# Reshaping a nanobody against an ABM domain-containing protein

The target, an ABM domain-containing protein: MYIAMNRFRIAPGREEDFLEVWRNRDSHLDEVPGFKQFQMLQGESQEDHTVFISHSVWESEEAFRDWTKSDAFRKAHANAKAPEGIYLGPPKFEGYEVVL

The starting nanobody: QVQLQESGGGLVQPGGSLRLSCAASGFTFSDYGMSWVRQAPGEGREWVSYINADGSIKYYADSVKGRFTIARDNVKNTLYLLMDSLKSDDTAVYYCARNSYDQPGNVDLEFYDVWGQGTQVTVSS

Predicted starting complex, target first:
């Protein structure tokens, strides 16, 4: 079992705009082989940013990486629009094998 | 056949400007985030700039912020990098690369599945 996370730094005061972008996404994740669960995590707000983590659970790392190359992924992301000034920089990816 | 082809590199003096182009073919260009990545002699690949599918999100490495501008033309299937105030440290082969995992803007190079051949940029006094 594999966990994929993207850590976002969100501009102060733009937290709800970020959540609205993600709430409105047509993810197609329920159609993806090996997908198990998705959650958006919110950290404590700081003066200059708030951290959010997209957290997805997969049967295997292979299932996750096959999804990243798939048409289902592209359909979910190709038409997504984001208002300016929400993201303070690129997300940081971290992937982990579940060992316990 | 999926292809990316860079052009516009060359020799330029410090403080000069160049415009790089990347022609895309064989895939729906407007569905993909894209990056510029550079490799200096004897060094690893360094991510430079990212633009998402519709051009609404742009990121820059700290080393190029305020000097480089990324753009795309989804009608012409072309990615651009406008490079101003060039320094000797900008000397590298510049690649354009297609993002296979756009959330939006993963810049980890493992998520780039199609790469061009690169174009040489040399900044020399």

The site includes a helical stretch of the target from F64 to A78, strand residues N6 and F93, and loop residues such as R25, Y87 and P90. The nanobody's CDR1 loop meets the helical region, CDR2 lies against a target loop, and CDR3 reaches across helix, strand and loop. Residues are numbered sequentially along each chain, not by an antibody scheme.

Every structure and binding outcome here is computed, and none is measured. Each trial adds mutations to the parent sequence, the best nanobody so far, and they carry forward only if predicted binding improves.

## CDR3 near target R25

In trial 1, the binder with Q103E+Y112F is predicted to bind about as avidly as the parent sequence, which stays in place. Binder Q103 rests against target N6 and hydrogen-bonds to R25 and H77. E103 keeps a bond to H77, packs against F73 and H77, and forms a salt bridge with R25. Binder position 112 makes no lasting contact either way. A new charge pair does not guarantee a net gain.

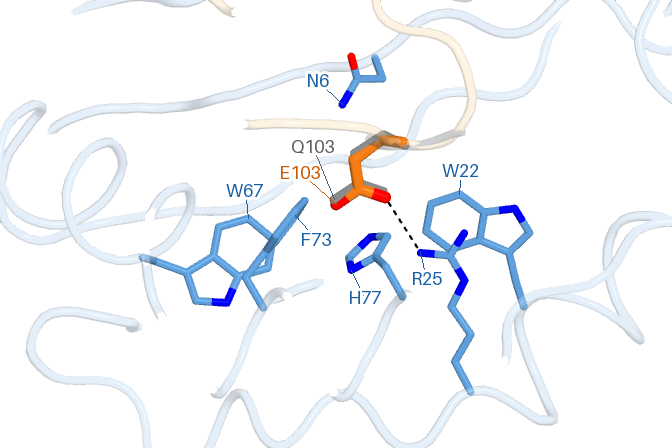
Q103E beside target N6, R25, F73 and H77, with the old side chain gray, the new one orange and target residues blue. These views use one predicted model apiece and draw its polar contacts as dashes; the text counts only contacts that most of the models share.

For trial 2, the predicted verdict on Q103L+F111Y is greatly reduced binding. The variant cannot be placed reliably on the target. Leucine cannot make the hydrogen bonds of Q103, and tyrosine adds a hydroxyl where binder F111 meets target F64 and F93. Either mismatch could be responsible.

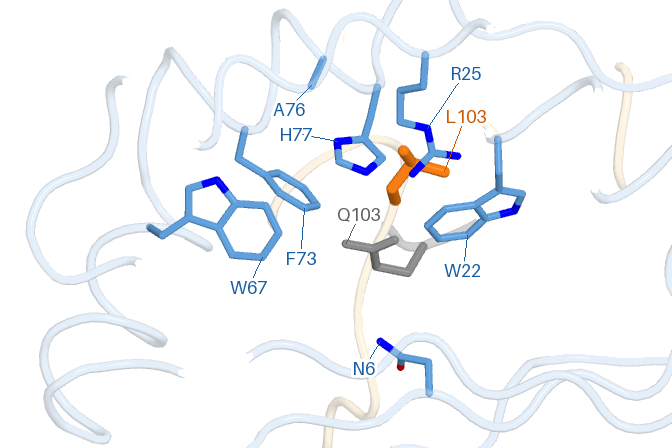
Q103L, laid onto the parent's pose, near target N6, R25 and H77.

## CDR2 and the target loop around P90

Trial 3 sets I57T+G105L against the parent sequence, and computed binding is worse, with no dependable bound arrangement. Binder I57 normally rests on target A82 and Y87, a patch that may suit the smaller, more polar threonine less well. Leucine might also crowd target P90 and P91, which binder G105 only grazes.

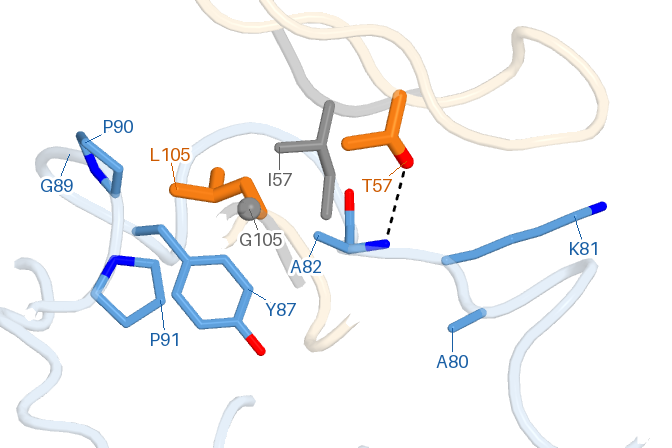
I57T and G105L with target A82, Y87, P90 and P91.

In trial 4, the binder with D54E+Y59V is expected to bind less avidly than the parent sequence. V59 still touches target G89 and P90, but loses the tyrosine's packing against Y87 and its hydrogen bond to the G89 backbone. The bond from binder Q103 to target R25 also disappears. E54 now leans on target K81, and binder W47, N52 and A53 gain contacts, but these apparently do not compensate.

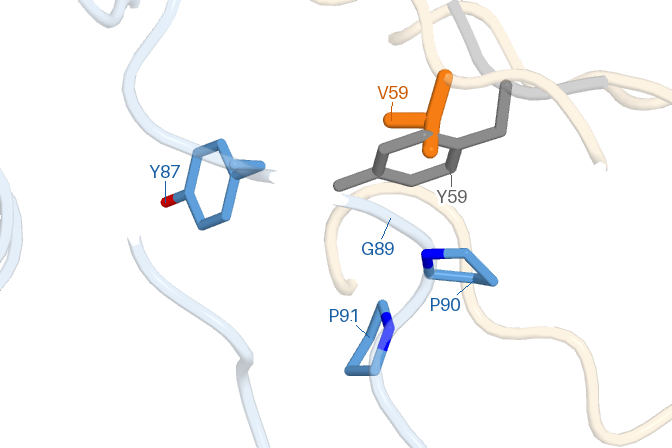
Y59V beside target Y87, G89, P90 and P91.

The modelled verdict on trial 5, Y59Q+Q103Y, is sharply reduced binding. No trustworthy complex emerges, so any explanation is an inference. One mutation removes the ring lying against target Y87 and P90, while the other puts a bulky ring where glutamine bonds to target R25 and H77.

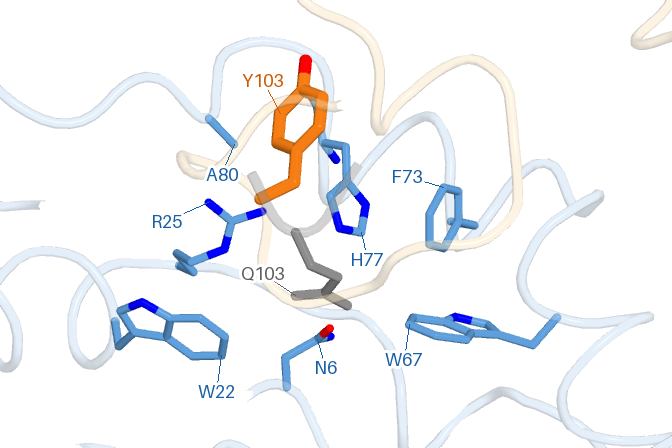
Q103Y among target N6, W22, R25 and H77.

## CDR3 across the helices and strands

Trial 6 compares Y101V+N106W with the parent sequence, and predicted binding is far worse. Binder Y101 sits among target F64, W67, T68, F73 and F93, and both it and binder N106 hydrogen-bond to target N6. The variant's placement is uncertain, but valine probably underfills this aromatic pocket, and tryptophan may be too large to stand in for asparagine.

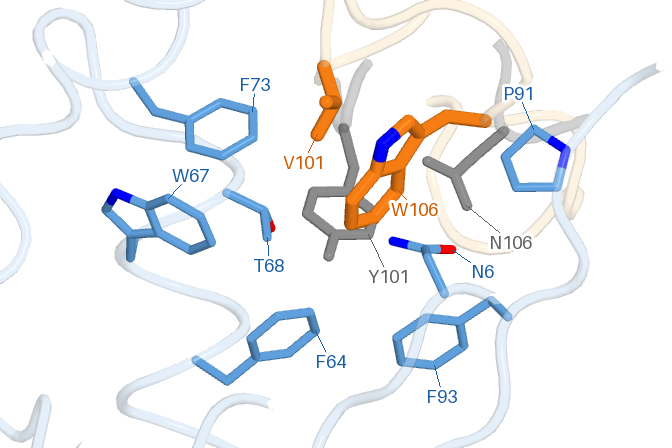
Y101V and N106W with target N6, F64, W67, F73 and F93.

In trial 7, the binder with N106Y+D108P is predicted to bind much less avidly than the parent sequence, and its position on the target is unresolved. A large ring again replaces the small amide that bonds to target N6. Binder D108 only brushes target F93, but proline there could restrict the shape of CDR3.

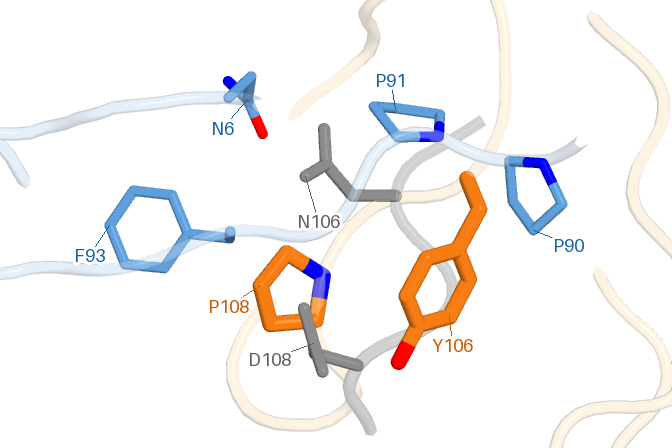
N106Y and D108P near target N6, P90, P91 and F93.

For trial 8, the computed verdict on S100F+P104G is improved binding, and both mutations join the parent sequence. Where serine hardly reaches the target, F100 packs against T68 and K69, and its backbone hydrogen-bonds to target R74. G104 gives up most of proline's contact with target Y87, and binder F111 loses target F64. The new ring plausibly covers more helical surface while glycine lets the loop adjust, but their contributions cannot be separated.

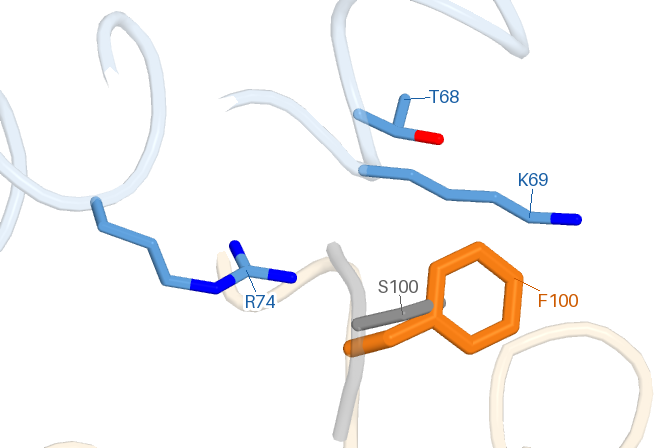
S100F beside target T68, K69 and R74.

Trial 9 sets Q103E+G104D against this new parent sequence, and modelled binding is far worse. In the parent, binder Q103 bonds to target R25, and G104 skims target Y87 and P91. Adjacent negative charges might repel each other or be costly to bury, though there is no reliable complex in which to check this.

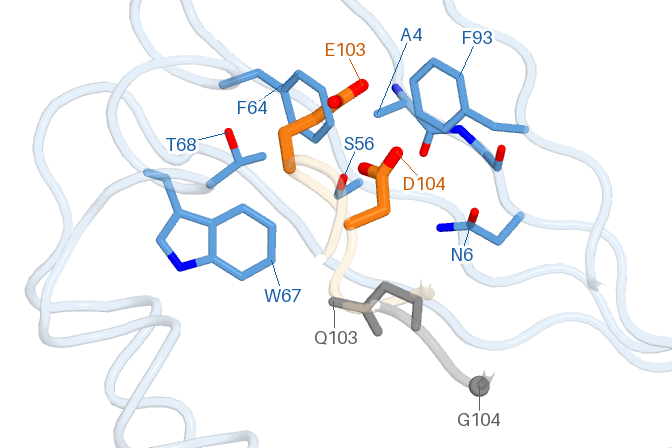
Q103E and G104D, laid onto the parent's pose, with target N6, F64, W67 and F93.

In trial 10, the binder with F100V+Y101T is expected to bind far less avidly than the parent sequence. It finds no convincing placement. Short, branched side chains probably cannot replace the reach of F100 toward target T68 and K69, or that of Y101 into the aromatic pocket.

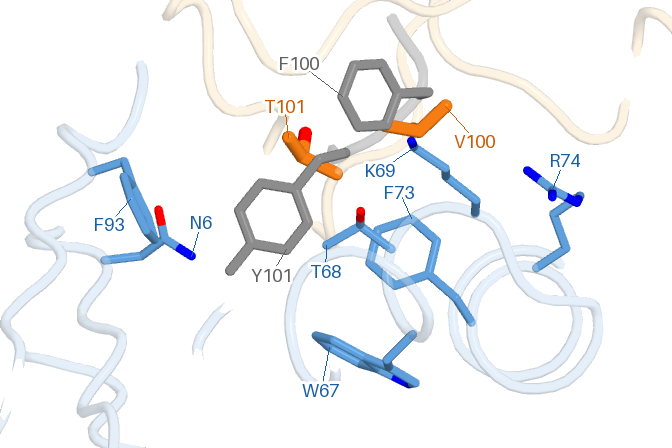
F100V and Y101T with target N6, W67, T68, K69 and F73.

The predicted verdict on trial 11, I57V+Y101D, is greatly reduced binding. D101 makes no stable contact, V57 retains only a glancing touch on target A82, and binder Q103 loses its bond to target R25. New contacts from binder D102 and D108 do not rescue the design. Like the valine and threonine variants, this one suggests that position 101 needs a large ring, and charge is an added liability in a greasy pocket.

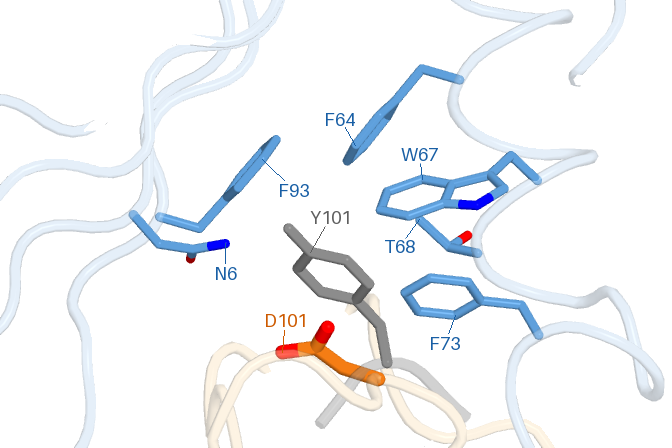
Y101D among target N6, F64, W67, T68, F73 and F93.

## The patch at target W22 and R25

Trial 12 compares Q103E+Y112M with the parent sequence, and computed binding is better, so both mutations carry forward. E103 exchanges packing on target N6 for W22, and a salt bridge replaces the hydrogen bond to target R25. Binder framework residue W47 also gains contact with target P90, while M112 makes no lasting contact.

The salt bridge is a tempting explanation, but it also forms in trial 1 without a net gain. The altered CDR3 or an indirect effect of methionine may make the difference.

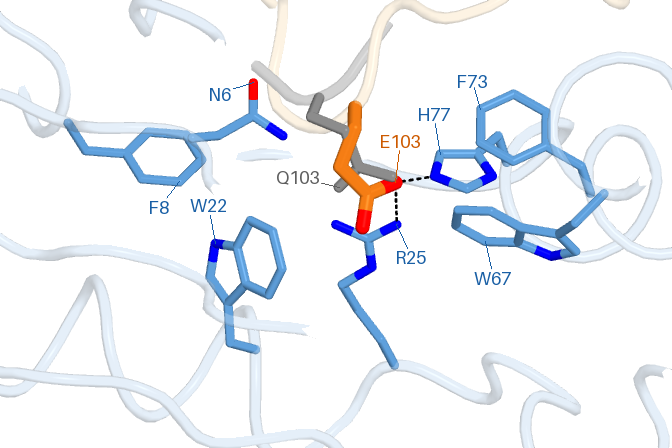
Q103E with target N6, F8, W22 and R25.

In trial 13, the binder with D54G+G104D is predicted to bind less avidly than the updated parent sequence. G54 loses a faint touch on target A80 and K81. D104 packs against target F8 and Y87, hydrogen-bonds to W22 and Y87, and forms a salt bridge with R25. These contacts do not explain the decline. Stripping water from an aspartate next to binder E103 may cost more than they return.

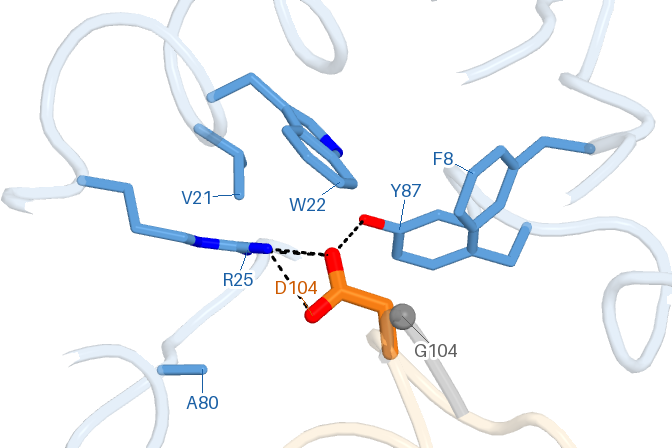
G104D among target F8, W22, R25 and Y87.

For trial 14, the modelled verdict on G55S+G104D is reduced binding. Binder position 55 has no steady partner before or after. D104 again engages target W22 and R25, but binder E103 now loses its own salt bridge to R25. The neighboring acids may interfere with each other, which would also fit trials 9 and 13, although none isolates G104D.

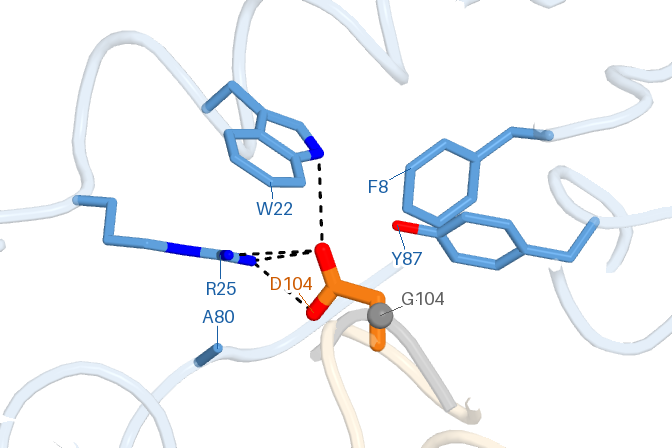
G104D with target F8, W22, R25, A80 and Y87.

## Contacts at target R74, F93 and Y87

Trial 15 sets Y32R+F111Y against the parent sequence, and predicted binding is far worse. R32 still touches target R74 but brings a positive charge close to it, and the backbone bond from binder F100 to R74 is lost. Y111 keeps the packing against target F93. Repulsion is a plausible cause, yet F111Y also appears in the large loss of trial 2 and may contribute.

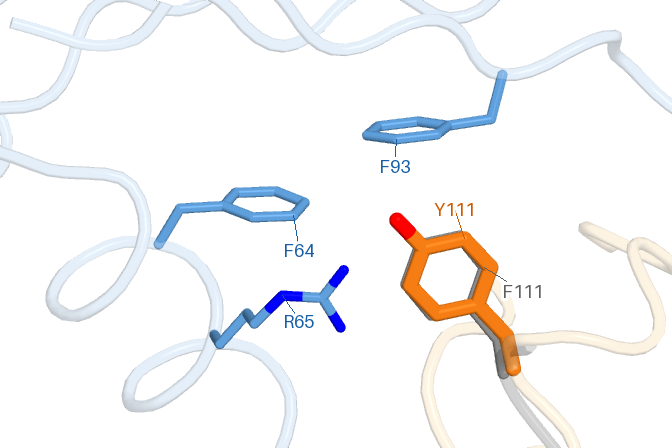
F111Y beside target F64, R65 and F93.

In trial 16, the binder with A53G+Y59F is expected to bind about as avidly as the parent sequence, so neither mutation is kept. G53 gives up a slight touch on target A78. F59 loses the hydrogen bond to the target G89 backbone but preserves packing against Y87, G89 and P90. Alongside the valine and glutamine variants, this suggests that the ring matters more than its hydroxyl.

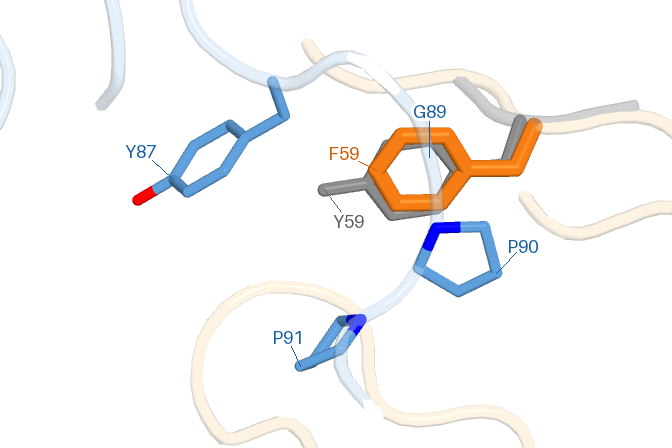
Y59F beside target Y87, G89, P90 and P91.

## The whole interface

The best design overall carries S100F+Q103E+P104G+Y112M, from trials 8 and 12. It is predicted to bind far better than the starting nanobody, with moderate confidence in the modelled interface.

Its sequence is: QVQLQESGGGLVQPGGSLRLSCAASGFTFSDYGMSWVRQAPGEGREWVSYINADGSIKYYADSVKGRFTIARDNVKNTLYLLMDSLKSDDTAVYYCARNFYDEGGNVDLEFMDVWGQGTQVTVSS

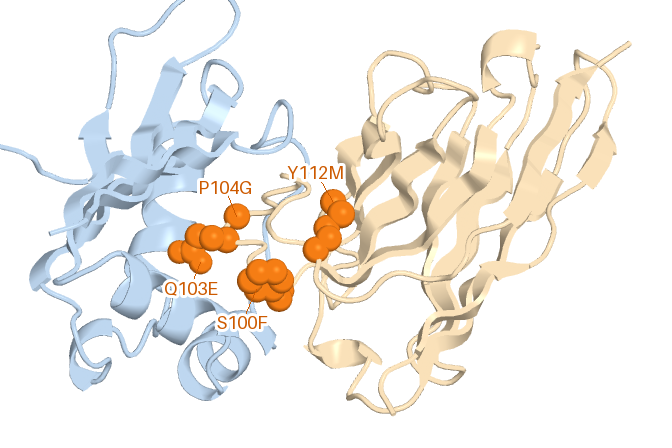
The final complex, with the target pale blue, the binder pale orange and side chains that differ from the start as orange spheres.

The predictions favor a binder built around aromatic side chains: Y101 in the pocket formed by target F64, W67, F73 and F93, F100 against target T68 and K69, and F111 on target F93. Along the target loop from A82 to P90, they favor tyrosine or phenylalanine at binder position 59, supported by nonpolar I57, W47 and V107.

Around this packing, the favored design pairs binder E103 with target R25 and binder E110 with target R65. It keeps the small amide of N106 bonded to target N6, and binder D108 bonds to the target F93 backbone.

Because the mutations come in pairs, each positional preference remains an inference. With that limit, the predictions argue against shrinking binder residues 57, 59 or 101, placing leucine or tyrosine at 103 or a large ring at 106, and adding a hydroxyl at 111. They also disfavor a second acid at 104 beside E103, and a positive charge facing target R74.